# Refining a nanobody against MazF

Target, the mRNA interferase MazF from Paenibacillaceae: MDKDPEISEIWTARIYFKGKVGKNKPRPVLIINFQEESGEYTIQEITSVKPKDPPTYYDGFKKVIEKWKESGLDEPSYVKCAPTNTHKVERVRLKDYIGITSEDDFEAIIEKIFDSRKLPK

Starting nanobody: QVQLVESGGGMVQPGGSLRLSCAASGFTFSKYIMSWVRRAPGKGPEWVSTIMLSGGMTYYADSVKGRFTISRDNAKNTLYLQMNSLKPEDTALYYCARDPFQPLPEGVIGHWGQGTQVTVSS

A model of the two together, with the target as the first chain:
Amino acid sequence: MDKDPEISEIWTARIYFKGKVGKNKPRPVLIINFQEESGEYTIQEITSVKPKDPPTYYDGFKKVIEKWKESGLDEPSYVKCAPTNTHKVERVRLKDYIGITSEDDFEAIIEKIFDSRKLPK
Amino acid sequence: QVQLVESGGGMVQPGGSLRLSCAASGFTFSKYIMSWVRRAPGKGPEWVSTIMLSGGMTYYADSVKGRFTISRDNAKNTLYLQMNSLKPEDTALYYCARDPFQPLPEGVIGHWGQGTQVTVSS
Repeated sequence: MDKDPEISEIWTARIYFKGKVGKNKPRPVLIINFQEESGEYTIQEITSVKPKDPPTYYDGFKKVIEKWKESGLDEPSYVKCAPTNTHKVERVRLKDYIGITSEDDFEAIIEKIFDSRKLPK
Repeated sequence: QVQLVESGGGMVQPGGSLRLSCAASGFTFSKYIMSWVRRAPGKGPEWVSTIMLSGGMTYYADSVKGRFTISRDNAKNTLYLQMNSLKPEDTALYYCARDPFQPLPEGVIGHWGQGTQVTVSS
């Protein structure tokens, strides 16, 4: 464990939800925040499942990672930008470094996360 | 250690202007989305404004839109809030914060500085 996650990086995370014991594989996540005093990272879910045609309601919260290959991902991928896709996790849940998003991708993703929360402009 | 130090508050008459500053240290400022949050007497924290990493995109609460301008200087590790056309209801302790990414009131409670008081009265 030679480095700590930094904002804009992609890591694998083991996330356990109530009632889903034993089925959770490590998943790619985007690091969007860190709070030193609590040691908690704020992460956003990443998926390789592209929006359907026609898109579902939840597909409207997907933001493409334009430079997914340069960011270390194996296939075209999307950040799930709805508030329900945001999690706070301890360092121990973050396993492997995958890569880092481009500045342009990161800013566009963060913009969609804020827009998905319907924050005033 | 993370430090955020707000300054620039004071007393002004309605219609006046103030510019708040927030000096950041102990973290890589340019990699954090930054926000201003305020706490009026007897009230909980209220989100005011947020700015993206490069400063290109900004967001404002409806109550301050058109009157307040958030900006940042990543080379100086400093966040700013230009407050124009101030109203008595803008009276509050203003805090600089790294954005908590929480849509609920609990998400406003993050790491922030000591605050700087803004008082708008005749």

The site combined a MazF helix bearing Phe106, Glu107, Ile110, Glu111 and Phe114, the tail after it, and a strand and loop running from Ile32 to Glu37. Residues are numbered sequentially along each chain, not by an antibody scheme. All structures and binding effects here were computed, and only experiments could confirm them. Each step was compared with the baseline, the best design up to that point.

## CDR3 and CDR2 along the strand and helix

The first swap was p.Arg98His. In CDR3, Arg98 had formed a salt bridge with target Glu36 and a hydrogen bond to the backbone of target Phe34. With histidine installed, the nanobody was predicted to be a roughly equivalent binder, and the baseline stood. His98 only grazed target Asn33, and binder Val2 lost contact with Glu36. The contacts did not explain why these losses cost so little.

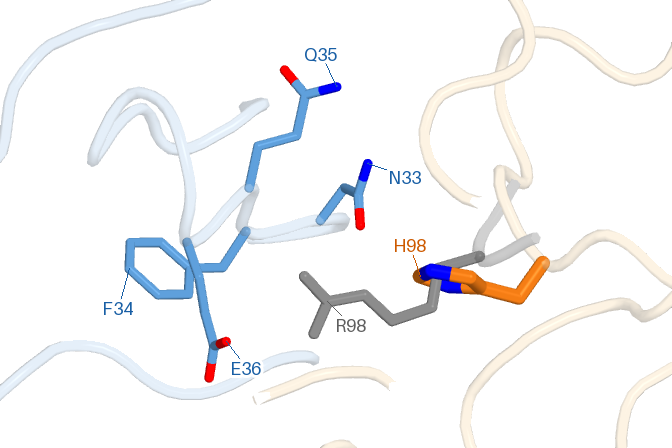
The p.Arg98His swap, with the old side chain gray, the new one orange, and target Asn33, Phe34, Gln35 and Glu36 blue. Throughout, dashed lines are the polar contacts of just the one model drawn; the discussion ignores those that don't recur across predictions.

Next, p.Phe101Thr replaced a CDR3 ring that lay against target Ile32, Asn33 and Ile110. The binder bearing it was modelled as engaging MazF less tightly than the baseline, so Phe101 stayed. No reliable pose emerged, but threonine was probably too small and polar to cover this largely hydrophobic patch.

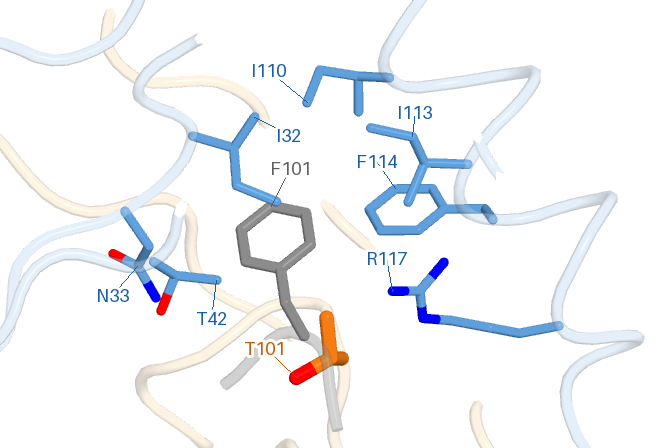
The p.Phe101Thr swap among target Ile32, Asn33, Ile110, Phe114 and their neighbours.

In CDR2, p.Ser54Gly changed a serine that hydrogen-bonded to target Glu107 through both side chain and backbone. For predicted binding, the swap was detrimental, and it was dropped. The variant could not be placed with confidence. Losing the hydroxyl and loosening the loop may both have mattered.

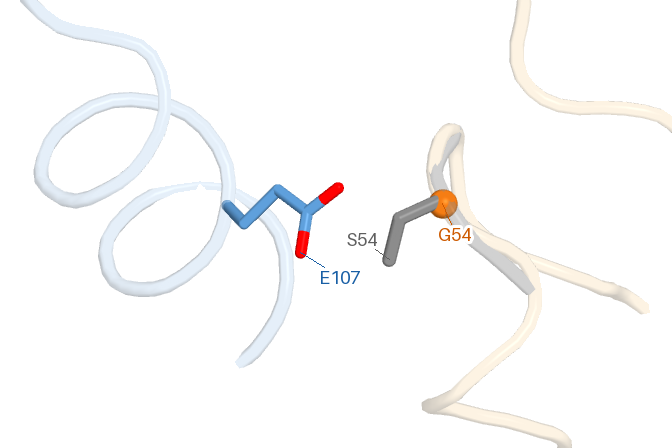
The p.Ser54Gly variant laid onto the earlier pose, beside target Glu107.

Back in CDR3, p.Gly110Lys put a long, charged side chain where glycine had just brushed target Gln35. Binding was expected to deteriorate, and glycine was kept. The new geometry was uncertain, though lysine may have crowded the interface or disfavored a backbone shape that glycine allowed.

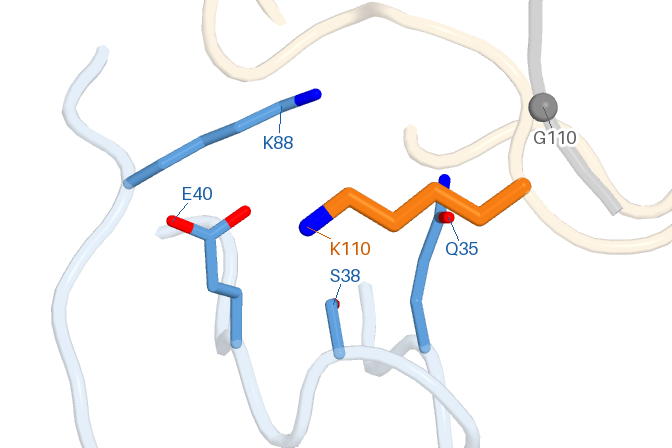
The p.Gly110Lys variant laid onto the earlier pose, near target Gln35, Ser38, Glu40 and Lys88.

## The middle of CDR3

The paired swaps p.Leu104Gly + p.Gly107Ile altered two residues that had no lasting contact with MazF. After this step, the predicted affinity was far higher, and the variant became the baseline.

Ile107 nestled against target Phe114 and the tail from Arg117 to Pro120, making a backbone-to-backbone hydrogen bond with Lys118. Gly104 lightly touched target Pro83 and Arg117. Binder Pro103 now met target Thr86 and His87, while the backbone of binder Pro100 bonded to target Asn33. Isoleucine plausibly supplied a hydrophobic anchor while glycine let the loop settle, but neither swap was tested alone.

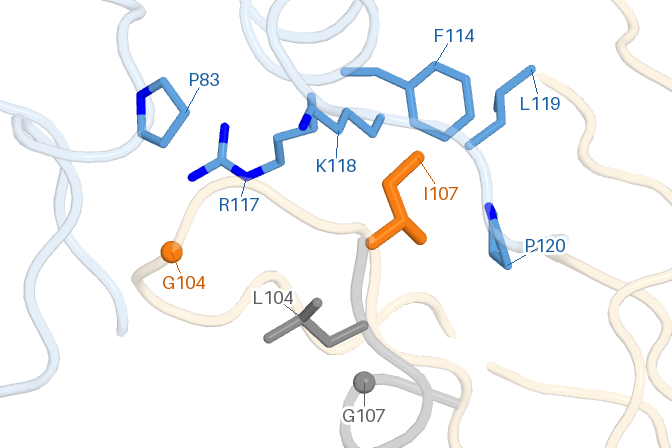
The p.Leu104Gly + p.Gly107Ile swaps, with the old binder laid onto the new pose, near target Pro83, Phe114 and Arg117 to Pro120.

Then p.Gly104Asp added a carboxylate where glycine had skimmed target Pro83 and Arg117. With it installed, the nanobody was predicted to be a far inferior binder, so Gly104 remained. There was no dependable pose to inspect. The loop may have needed glycine's small size or backbone freedom here.

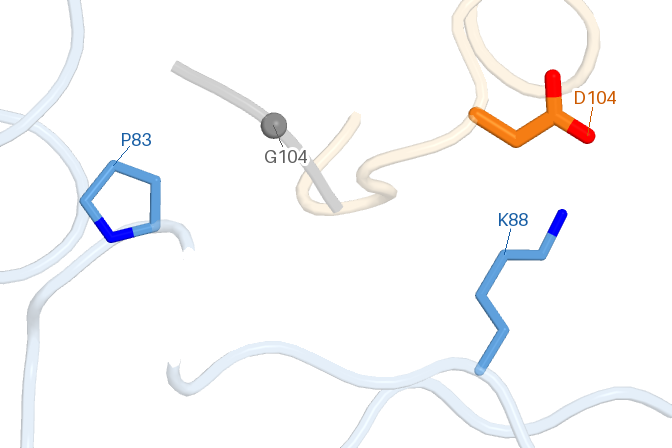
The p.Gly104Asp variant laid onto the earlier pose, near target Pro83 and Lys88.

## Contacts across the three loops

The next step was p.Lys31Gly + p.Glu106Arg. In CDR1, Lys31 had rested on target Ile7 and Ser8 and hydrogen-bonded to both, while Glu106 in CDR3 lay against target Lys118. This binder was computed to engage MazF far less tightly than the baseline and was set aside. Its pose was unresolved. Lost lysine contacts, a positive charge beside Lys118, or both could have been responsible.

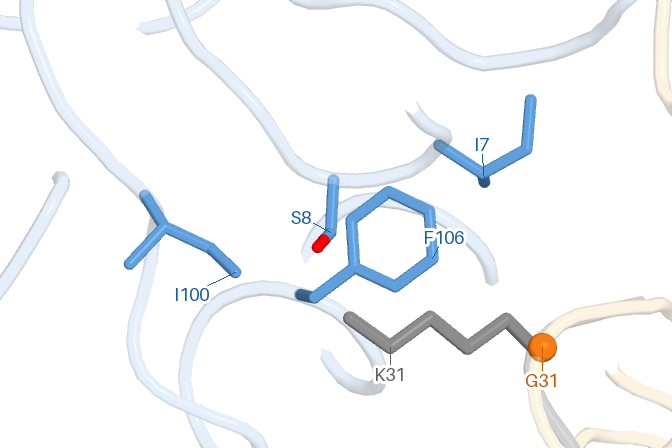
The p.Lys31Gly swap, with the variant laid onto the earlier pose, near target Ile7, Ser8, Ile100 and Phe106.

Also in CDR1, p.Ile33Ser replaced a side chain that leaned on target Ile110 and Phe114. As far as modelled binding went, it was strongly detrimental, and Ile33 was retained. No trustworthy pose resulted, but a small polar serine would likely leave this greasy face of the helix poorly covered.

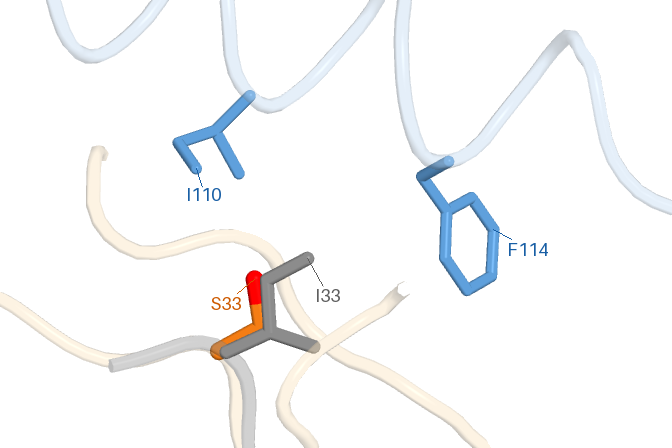
The p.Ile33Ser variant laid onto the earlier pose, facing target Ile110 and Phe114.

With p.Ile107Tyr, an aromatic ring replaced the CDR3 isoleucine lodged against target Phe114 and the tail. Binding was predicted to deteriorate sharply, leaving the baseline unchanged. The new contacts could not be established. Tyrosine may have been too bulky for a space that suited a branched aliphatic side chain.

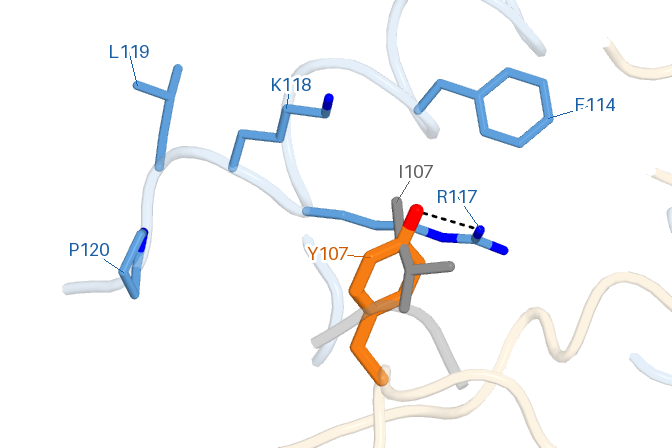
The p.Ile107Tyr swap beside target Phe114 and Arg117 to Pro120.

In CDR2, p.Met52Leu + p.Leu53Gly changed neighbours on the target helix: Met52 had contacted its Glu111 and Phe114, and Leu53 its Phe106, Glu107 and Ile110. Afterwards, the computed affinity was far lower, and neither swap was kept. Reduced packing was a plausible cause, although this step gave no reliable pose and could not separate the two effects.

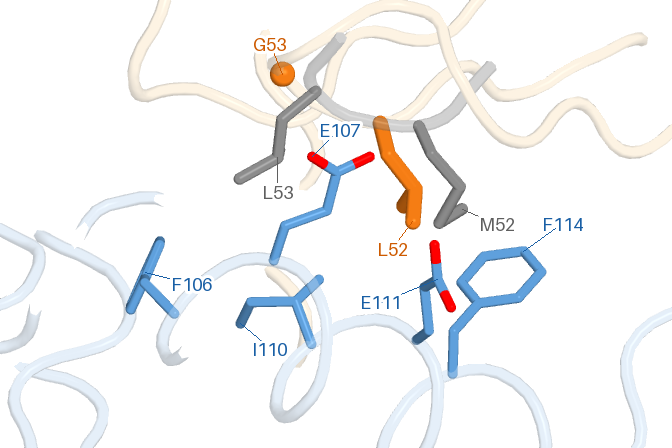
The p.Met52Leu + p.Leu53Gly swaps against target Phe106, Glu107, Ile110, Glu111 and Phe114.

## Around Asn33 and the helix glutamates

The CDR3 swap p.Pro100Asp replaced a proline whose backbone hydrogen-bonded to target Asn33. With aspartate installed, the nanobody was predicted to be a superior binder and became the baseline. Asp100 kept the backbone bond and added a side-chain bond to Asn33, whose amide is a natural partner for a carboxylate. Binder Arg98 and His111 gained bonds to target Asn33 and Glu37, respectively. These gains may have outweighed contacts lost by binder Val2, Lys31 and Arg98.

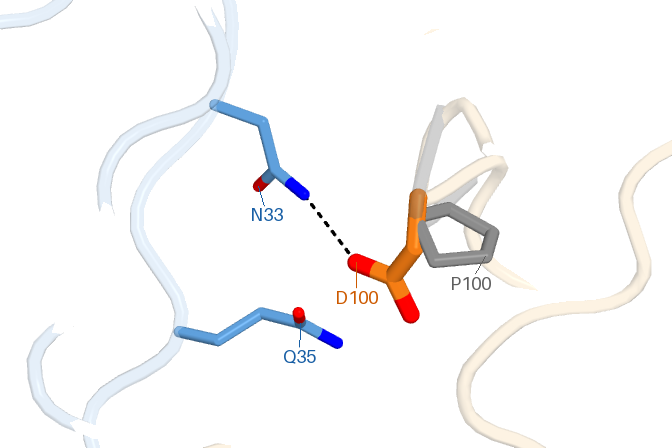
The p.Pro100Asp swap beside target Asn33 and Gln35.

In CDR2, p.Met57Ser shortened a side chain that had scarcely reached target Glu111. The resulting binder was modelled as engaging MazF more tightly than the baseline, and the swap was carried forward. Ser57 and binder Tyr59 both hydrogen-bonded to Glu111, and the backbone of binder Leu53 bonded to target Glu107. Hydroxyl donors seemed to suit this acidic edge, despite losses elsewhere that included a salt bridge from binder Asp99 to target Arg117.

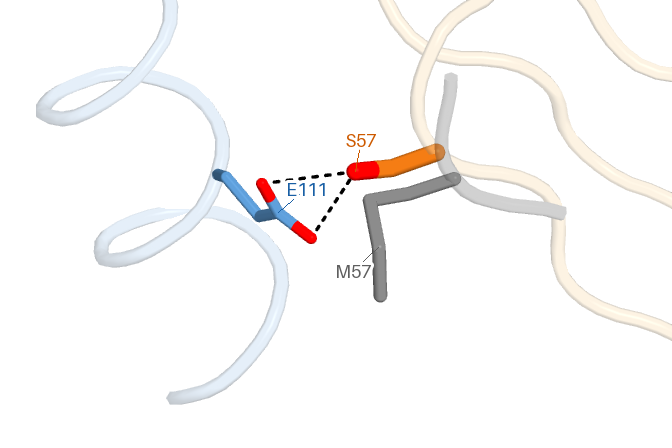
The p.Met57Ser swap beside target Glu111.

Then p.Leu53Gly was tried alone, where leucine lay across target Phe106, Glu107 and Ile110. For predicted binding, it was severely detrimental, and leucine stayed. Gly53 kept only a glancing contact with Glu107. More distant bonds shifted too, with binder Asp99 regaining its salt bridge and Arg98 losing its own. The missing leucine packing was the likely cause, and could have sufficed to explain the earlier paired CDR2 result.

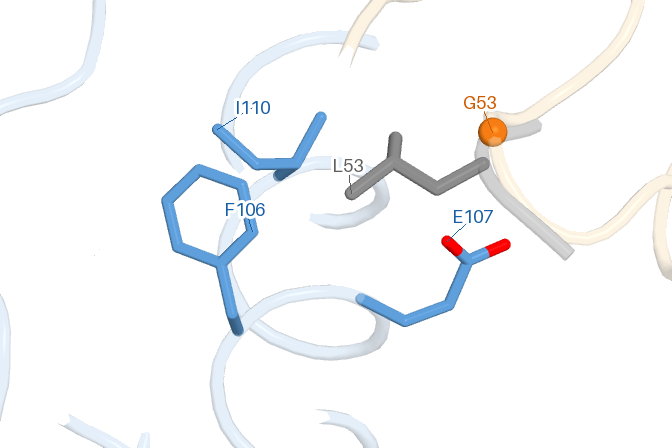
The p.Leu53Gly swap facing target Phe106, Glu107 and Ile110.

## The starts of CDR1 and CDR3

In CDR1, p.Phe27Lys replaced a ring in faint contact with target Glu36. Binding was expected to persist roughly unchanged, and the swap was not adopted. Lys27 found no steady partner on MazF. Changes elsewhere may have cancelled out: binder Asp99 gained a salt bridge with target Arg117, for example, while binder Arg98 lost one with Glu36.

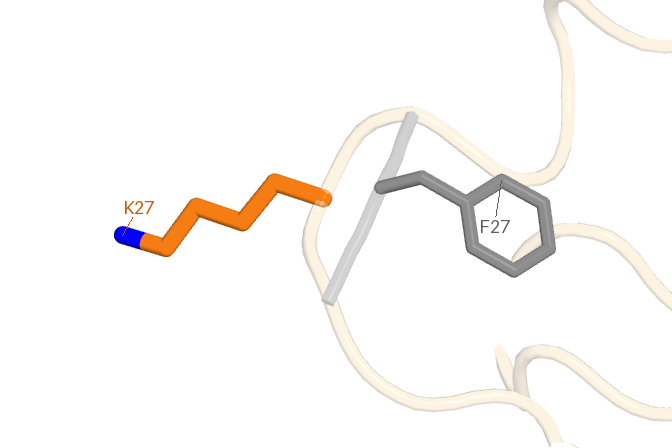
The p.Phe27Lys swap, with the old binder laid onto the new pose and no target residue close enough to draw.

In CDR3, p.Asp99Leu exchanged an acid that grazed target Phe114 for a hydrophobic residue. After this swap, the predicted affinity was higher, and the variant became the baseline. Leu99 itself only brushed target Asn33 and Phe114, but binder Phe101 gained a backbone bond to Asn33 and packing against target Arg117. Binder Tyr32, Gln102 and Ile107 lost some contact. The benefit may have been indirect, through the seating of the loop.

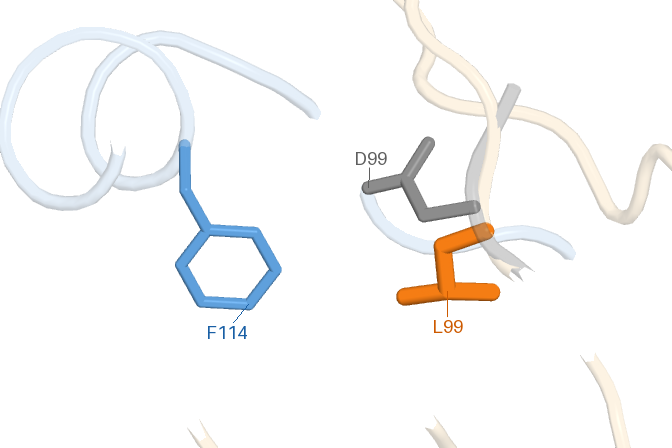
The p.Asp99Leu swap near target Phe114.

## The whole interface

The best design carried p.Met57Ser + p.Asp99Leu + p.Pro100Asp + p.Leu104Gly + p.Gly107Ile. It was predicted to bind far better than the start, with a confidently modelled interface.

Final nanobody: QVQLVESGGGMVQPGGSLRLSCAASGFTFSKYIMSWVRRAPGKGPEWVSTIMLSGGSTYYADSVKGRFTISRDNAKNTLYLQMNSLKPEDTALYYCARLDFQPGPEIVIGHWGQGTQVTVSS

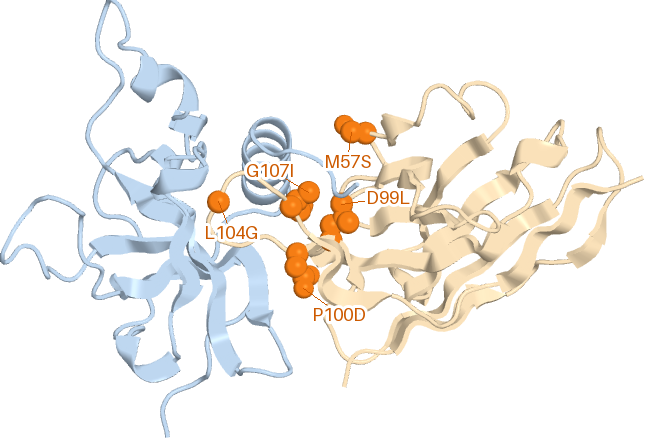
The final complex, with MazF pale blue, the nanobody pale orange, and side chains that differ from the start as orange spheres.

The predictions favored hydrophobic cover for the MazF helix and tail, supplied by binder Ile33, Leu53, Phe101 and Ile107, with glycine at position 104. Around that core, they favored serines at 54 and 57 facing target Glu107 and Glu111. Leucine was preferred at binder position 99, and aspartate at 100 beside target Asn33, although Asp100's hydrogen bonds did not persist in the final model. Binder positions 27 and 98 each tolerated the one swap tried.

The predictions argued against trading the binder's hydrophobic anchors for small or polar residues, removing the hydroxyl at 54, enlarging 107 to tyrosine, or putting charged side chains in place of the CDR3 glycines at 104 and 110.